# Fitting a nanobody to a DUF1508 domain-containing protein

The site on this DUF1508 domain-containing protein, from a Gammaproteobacteria bacterium, posed a problem of mixed chemistry. Its strands displayed valines and isoleucines among charged and hydroxyl-bearing side chains, so a binder faced greasy patches right beside groups that normally bond to water. All structures and binding effects described here came from computation, not measurement.

Target sequence: MNQKRAVEHYKDHELIFTAIPDKDGWRYTISIVTHKGDNSAVHSEQSDKAFGSDTLALQAAASHARQLVDENTSQ

Starting nanobody (VHH): QVQLQESGGGLVQAGGSLRLSCAGSGRTSDIMYMAWFRQAPGKEREFVSSIVVDVGSKVYRDSVKGRFTIARDNAANAVYLQMNSLKPEDTAVYYCAALLEGEDYLYWGQGTQVTVSS

Modelled complex:
Amino acid sequence: MNQKRAVEHYKDHELIFTAIPDKDGWRYTISIVTHKGDNSAVHSEQSDKAFGSDTLALQAAASHARQLVDENTSQ
Amino acid sequence: QVQLQESGGGLVQAGGSLRLSCAGSGRTSDIMYMAWFRQAPGKEREFVSSIVVDVGSKVYRDSVKGRFTIARDNAANAVYLQMNSLKPEDTAVYYCAALLEGEDYLYWGQGTQVTVSS
């Protein structure tokens, strides 16, 4: 099984999602890259739980990443 | 850790073209994102273009869209920036950057000068 990656552009951020196969299903990682100012800011997270499919993992990753951006996750 | 080295900069007349290259060395297998930034004298460094590994998704700054093309050579762990229809306002030091899977910071190259004369 191979990892799956997807990208979304949201409110001046590039959201990068990776679904990674695990013995319990699929986990995700996200990276949020902010393209503002002198330095691009990067924030990365991994899911705590596994999902039933790569599609479900990527959907959860997208929802979580958008929430982080909306919460002003520049930190 | 990763080291990045840019090349291909130089002096070109307005309307001309240049092709920048960025070669990565070190732990390059974990690179998931590569980008070009630029910094003109007295200005803040600004995003130019990016590409995500495997997906091939590309982003461009609006002012270069249609003129610049980013591409990645999967075998060489290298990224290129084809710059066409260059304008004097494109004059800057161009920097390559990379993000490794799971890290919260970008690796940066040393930069390559692009000078566009009118």

Numbering runs sequentially along each chain, without an antibody scheme. At the start, the binder's CDR1 loop lay over target Ile16 and Val33, CDR2 met target Arg5, Val7 and Glu14, and CDR3 reached target Arg5, Thr29, Val42 and Ser44. Each round mutated the best design so far, called the current lead.

## Round 1: S50N and E101N

Binder Ser50 in CDR2 hydrogen-bonded to target Glu14, while Glu101 in CDR3 made a salt bridge with target Arg5 and a hydrogen bond to target Thr29. The computed call for S50N with E101N was that binding stayed flat.

Asn50 bonded to target Glu14 and His35, and Asn101 to target Arg5, but binder Tyr33 lost its bond to His35. Gains and losses may have cancelled, and neither mutation was kept.

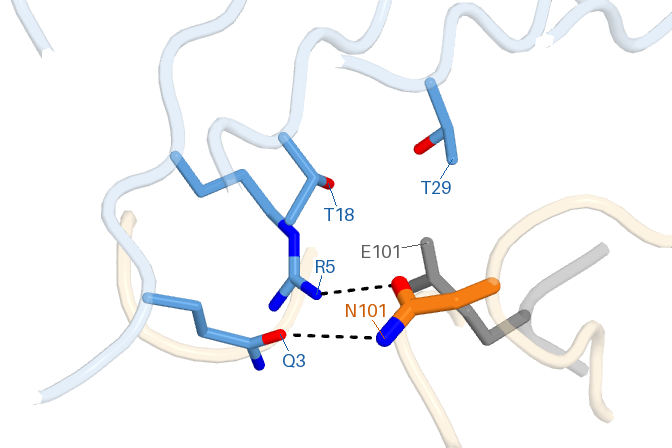
E101N is shown near target Arg5, Thr18 and Thr29, with the old side chain gray, the new one orange and target residues blue. Dashes in these pictures mark polar contacts in a single prediction; the text counts only contacts that most of the models share.

## Round 2: G56D

Binder Gly56 in CDR2 had no lasting contact with the target. Judged against the current lead, the G56D variant's predicted hold was firmer, and it became the lead.

Asp56 made no lasting contact either, so the contacts did not explain the gain.

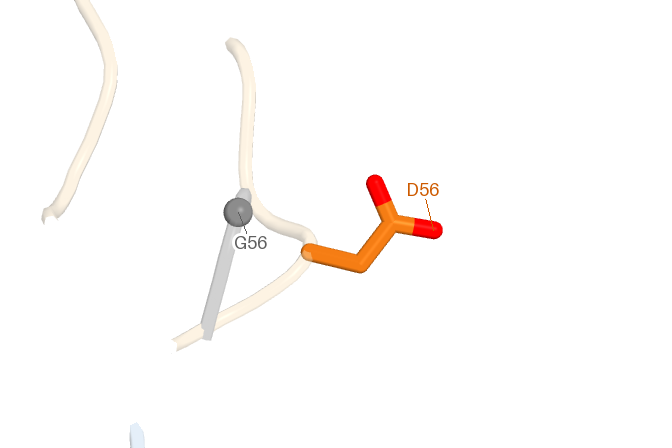
G56D is shown with no target residue near enough to draw.

## Round 3: V52D and S57T

In CDR2, Val52 rested against target Arg5, Val7 and Ile16, and binder Ser57 against the same Val7. By the model's reckoning, the V52D/S57T variant was a far weaker binder than the current lead.

It could not be placed reliably on the target. Burying a carboxylate against hydrophobic residues was a plausible cause, though S57T was never tested separately.

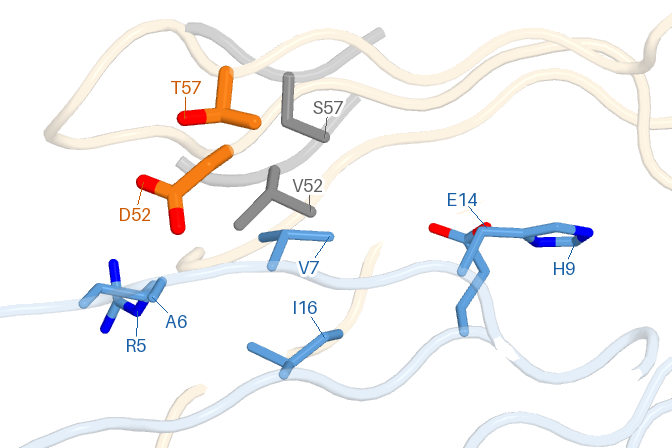
V52D and S57T are shown near target Arg5, Val7 and Ile16.

## Round 4: M32V and E101Q

In the current lead, CDR1's Met32 touched target Arg5 and Ile16. Binder Glu101 paired with that arginine and bonded to target Thr18 and Thr29. For M32V with E101Q, predicted binding went up, and both were carried forward.

Val32 still touched target Arg5, while Gln101 bonded to target Arg5 and Thr18 and lay against the latter. Binder Asp54 regained a salt bridge to Arg5 seen in the starting design, perhaps making a charge at 101 unnecessary. Neither mutation could be credited alone.

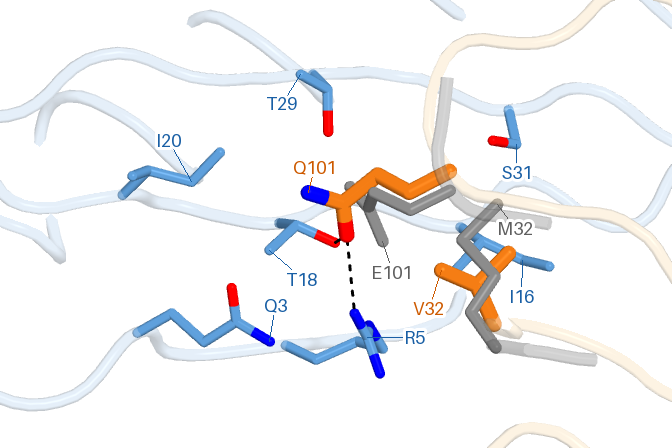
M32V and E101Q are shown near target Arg5, Ile16, Thr18 and Thr29.

## Round 5: V32Y, E103S, D104Y and L106H

Binder Val32 touched target Arg5. In CDR3, the Glu103 backbone bonded to target Ser44, Asp104 bonded to that serine's backbone, and Leu106 covered target Val42. With all four mutated, the modelled hold was much looser than the current lead's.

Tyr32 reached target Ile16 and Ser31, but both Ser44 bonds vanished, His106 only grazed the target, and binder Gln101 lost its bonds. The added aromatic contacts apparently could not repay the disruption of CDR3.

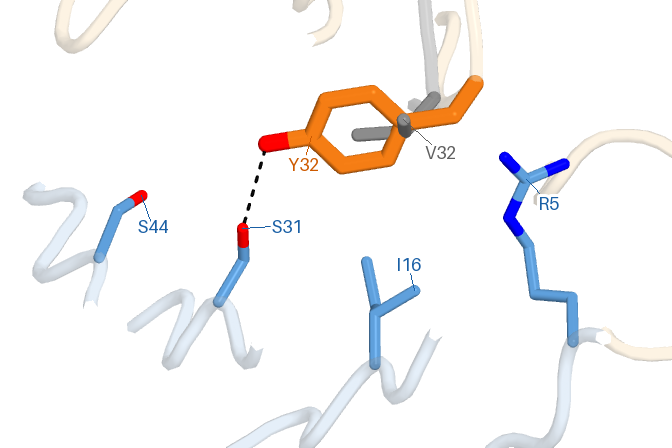
V32Y is shown near target Arg5, Ile16 and Ser31.

## Round 6: Y33I, V59I, E103N and D104E

CDR1's Tyr33 covered target Ile16, Val33 and His35, and CDR2's Val59 brushed target His9 and Glu14. Binder Glu103 and Asp104 bonded to target Ser44. The model rated the combined variant a weaker binder than the current lead.

Ile59 and Glu104 gained contacts, but Ile33 reached only target Ile16, Asn103 lost the backbone bond, and binder Asp54 lost its salt bridge. Removing the broad tyrosine ring may have contributed.

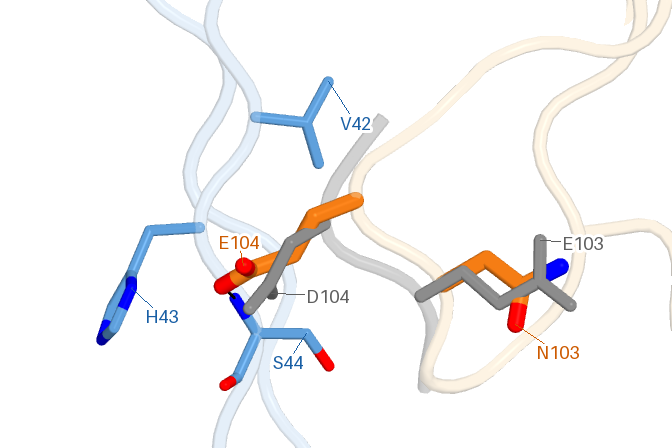
D104E and E103N are shown near target Val42, His43 and Ser44.

## Round 7: D104N

Binder Asp104 hydrogen-bonded to the backbone of target Ser44. The prediction for D104N was essentially unchanged binding, and the lead stood.

Asn104 made the same bond, suggesting that the charge mattered little here.

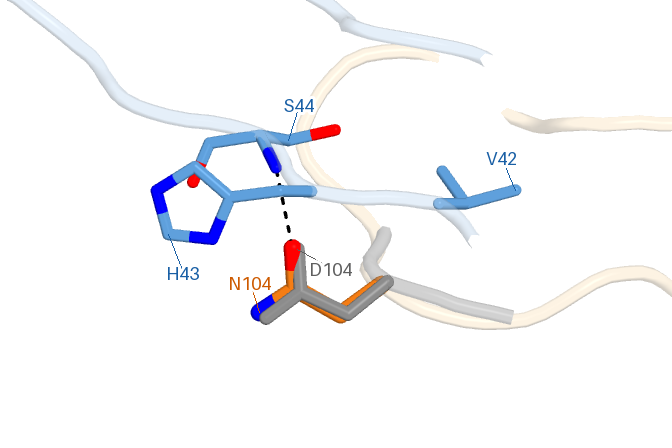
D104N is shown beside target Val42, His43 and Ser44.

## Round 8: Y105I

Tyr105 in CDR3 only skimmed target Val42. Against the current lead, the Y105I variant's computed hold was neither firmer nor looser, and it was not adopted.

Ile105 had no persistent contact, and binder Tyr33 slipped off target His35. The ring at 105 probably contributed little.

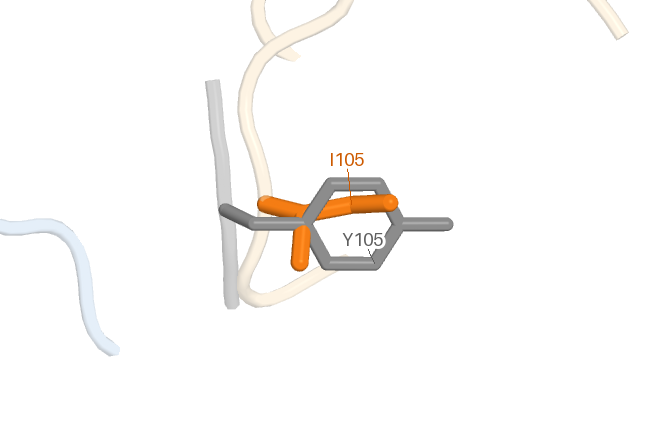
Y105I is shown with no target residue within drawing range.

## Round 9: V52I, D54G, S57D and L106I

Binder Val52 touched target Val7 and Ile16, and Asp54 paired with target Arg5. Binder Ser57 met target Val7 and bonded to target Glu14, while Leu106 covered target Val42. By the model's reckoning, mutating all four gave a weaker binder than the current lead.

Both isoleucines broadened their contacts, but Gly54 gave up the salt bridge, and Asp57, though bonded to target His9, sat near the like charge of target Glu14. Poorer electrostatics probably outweighed the packing.

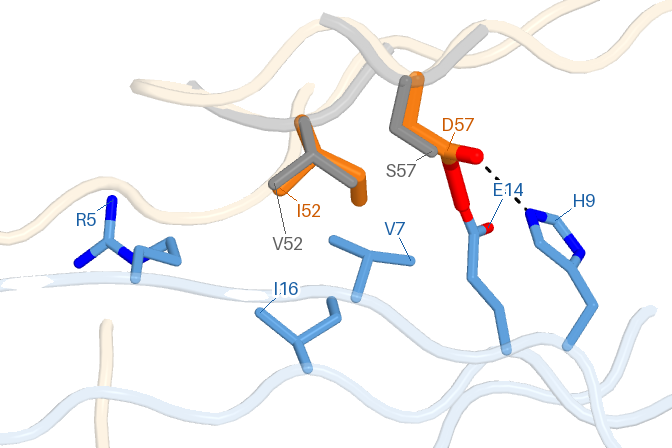
V52I and S57D are shown near target Val7, His9, Glu14 and Ile16.

## Round 10: D104L

Binder Asp104 still bonded to the backbone of target Ser44. The computed call for D104L was that binding went down.

Leu104 lay against target His43 and Ser44, but its side chain could not hydrogen-bond. Together with D104N, this suggested that the position needed a polar group.

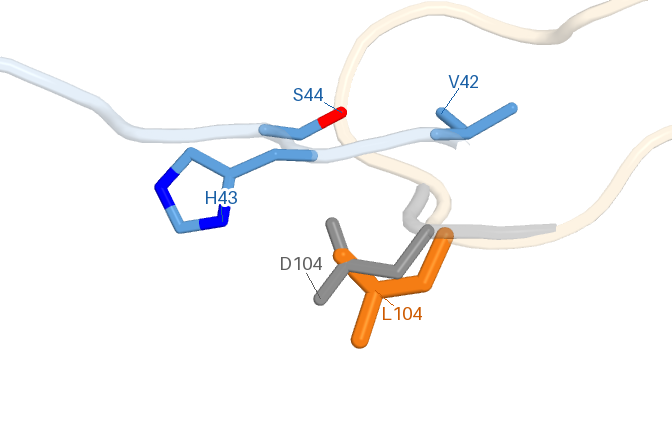
D104L is shown beside target Val42, His43 and Ser44.

## Round 11: S50T, V59D, L99F and Y105N

Binder Ser50 bonded to target Glu14, and Val59 brushed target His9 and Glu14. CDR3's Leu99 sat against target Val42, which binder Tyr105 skimmed. Judged against the current lead, this variant's predicted hold was far looser.

Thr50 lost the bond, Asp59 bonded to target His9 but brought negative charge near target Glu14, and Asn105 found no steady partner. Phe99 spread across target Ile16, Ser31, Val33 and Val42. Repulsion, crowding and the missing bond were all possible causes.

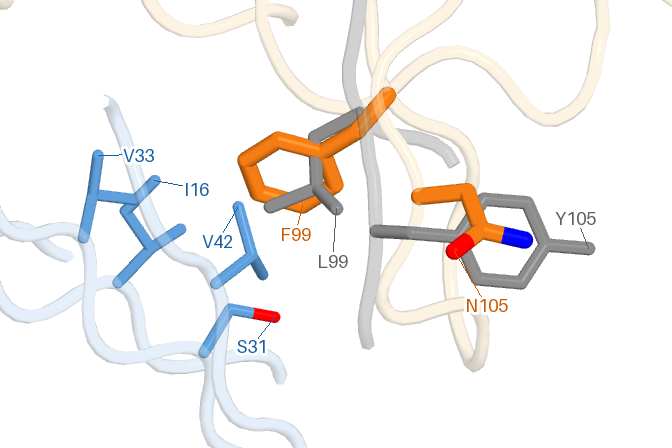
L99F and Y105N are shown with target Ile16, Ser31, Val33 and Val42.

## Round 12: S50Y

Binder Ser50 offered a small hydrogen-bonding partner to target Glu14. The model ranked S50Y a weaker binder than the current lead.

Tyr50 kept the bond and added contact with that glutamate. The contacts did not explain the loss, although the ring may have been too bulky.

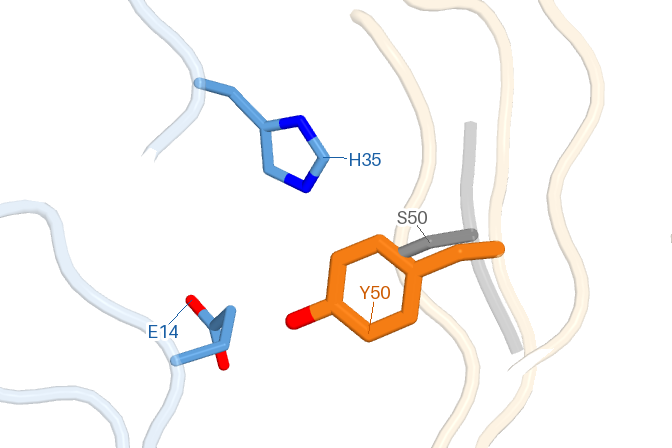
S50Y is shown beside target Glu14 and His35.

## Round 13: S50T and L106D

Binder Ser50 bonded to target Glu14, and Leu106 covered target Val42. For S50T with L106D, predicted binding fell sharply.

Both new residues made only glancing contact. Losing a hydrogen bond and the hydrophobic cover on the valine probably explained the drop, in unknown proportions.

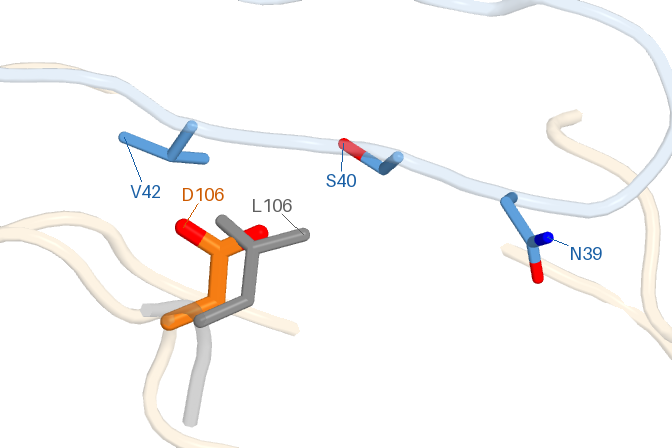
L106D is shown near target Asn39, Ser40 and Val42.

## Round 14: L99Y

Binder Leu99 made a nonpolar contact with target Val42. Compared with the current lead, the L99Y variant's modelled grip was much looser.

Tyr99 kept that contact and bonded to target Ser31, but binder Gln101 lost its bond to target Thr18. The larger, more polar side chain may have disturbed the seating of CDR3.

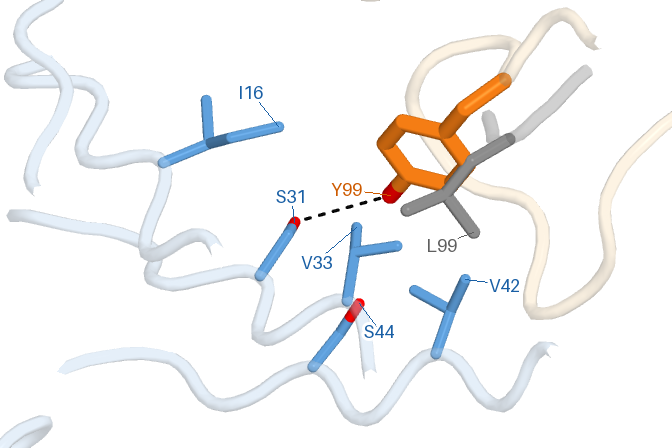
L99Y is shown near target Ser31, Val33 and Val42.

## Round 15: V32R and L99V

Binder Val32 touched target Arg5, and Leu99 touched target Val42. By the model's reckoning, the V32R/L99V variant bound far more weakly than the current lead.

Val99 kept its partner, but Arg32 placed a positive charge beside target Arg5, and binder Tyr33, Gln101 and Leu106 each gave up contact. Repulsion was the likelier cause, though the mutations were not separated.

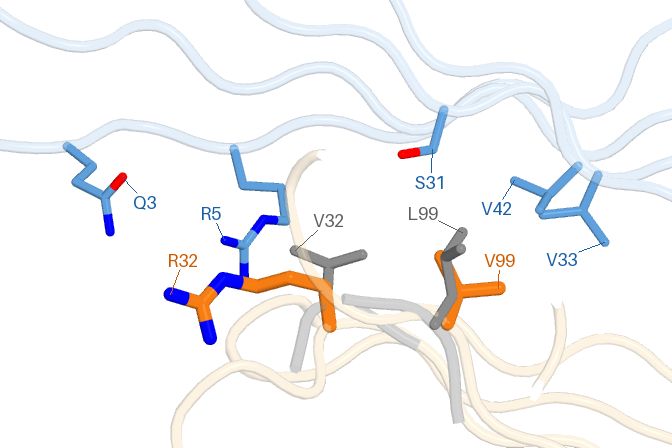
V32R and L99V are shown near target Arg5, Ser31 and Val42.

## Round 16: L99E

Binder Leu99 remained against target Val42. The computed call for L99E was a large drop in binding.

Glu99 still touched the valine and bonded to target Ser31. That bond probably could not repay the cost of stripping water from a carboxylate.

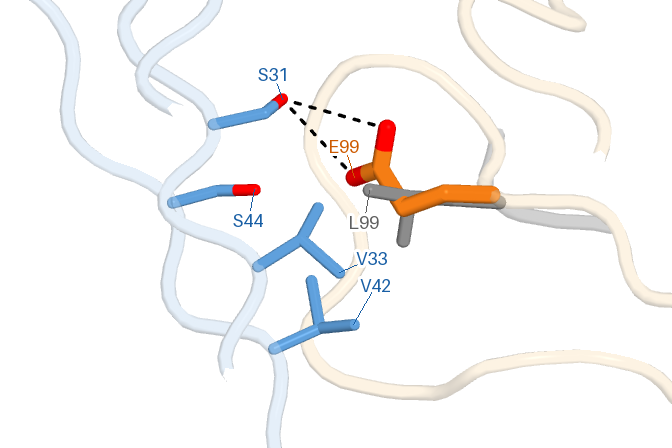
L99E is shown near target Ser31, Val33 and Val42.

## Round 17: Q101L

Binder Gln101 bonded to target Arg5 and Thr18 and rested against the threonine. Judged against the current lead, the Q101L variant's predicted hold was firmer, and it took over as lead.

Leu101 gave up those bonds and settled against target Thr18 and Thr29. Threonines carry methyl groups as well as hydroxyls, so this polar-looking patch apparently rewarded nonpolar cover.

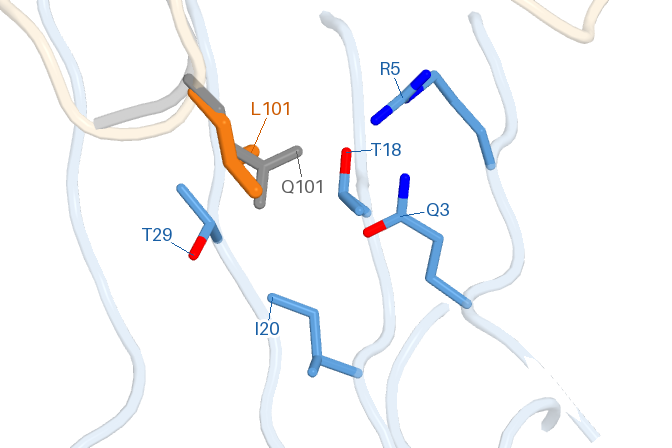
Q101L is shown near target Arg5, Thr18, Ile20 and Thr29.

## Round 18: L99V, G102R, Y105G and L106Y

In CDR3, Leu99 and Leu106 rested on target Val42, Tyr105 skimmed it, and the Gly102 backbone bonded to target Ser44. The model rated the combined variant a stronger binder than the current lead, and all four mutations were kept.

Val99 and Tyr106 both covered target Val42, and Gly105 bonded to it backbone to backbone. Arg102 bonded to target Gln46. Tyr106 also bonded to the backbone of target Thr34 and, through its own backbone, to target Asn39. Glycine may have let the loop settle closer to the strand, but no mutation was isolated.

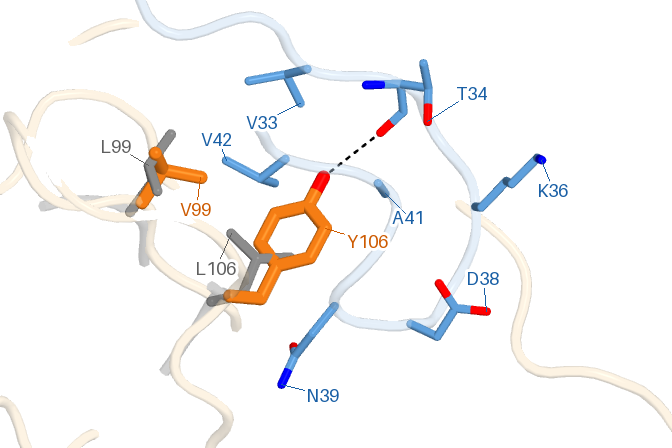
L106Y and L99V are shown near target Val33, Thr34, Asn39 and Val42.

## The resulting design

The round 18 variant was the best overall, carrying M32V, G56D, L99V, E101L, G102R, Y105G and L106Y. It was predicted to bind far better than the start, with a confidently modelled interface.

Final sequence: QVQLQESGGGLVQAGGSLRLSCAGSGRTSDIVYMAWFRQAPGKEREFVSSIVVDVDSKVYRDSVKGRFTIARDNAANAVYLQMNSLKPEDTAVYYCAAVLLREDGYYWGQGTQVTVSS

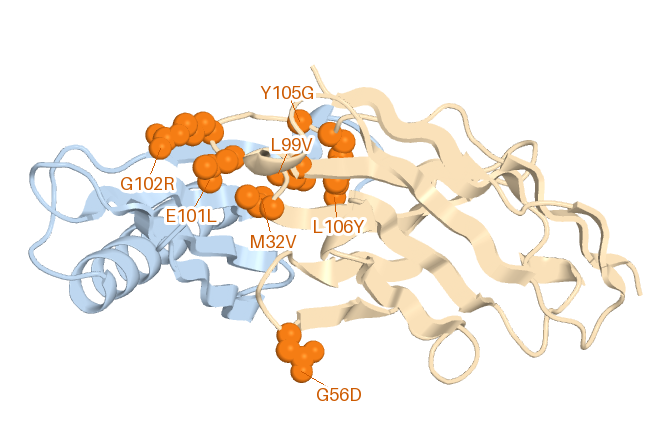
The whole complex is shown with the target pale blue, the binder pale orange and the changed side chains as orange spheres.

## What the predictions favored

Around target Arg5, Val7 and Ile16, the predictions favored compact hydrophobic residues at binder positions 32 and 52, with Asp54 supplying the countercharge. They also favored binder Tyr33 spanning target Glu14, Ile16 and Val33, and a small hydrogen-bond donor at 50. Binder Asp56 helped for reasons the contacts left open.

In CDR3, they favored an aliphatic residue at 99 against target Val42, leucine at 101 over the target's threonines, and a short polar side chain at 104 for the backbone of target Ser44. Binder Arg102, Gly105 and Tyr106 were favored as a set with Val99, adding hydrogen bonds while keeping target Val42 covered.

The predictions argued against tyrosine at 50 or 99, an acid at 99, and leucine at 104. Less certainly, since these came in combinations, they argued against acids at 52 or 106 and like charges near target Arg5 or Glu14. Extra contacts often failed to improve predicted binding when a side chain's size or charge seemed ill suited to its surroundings.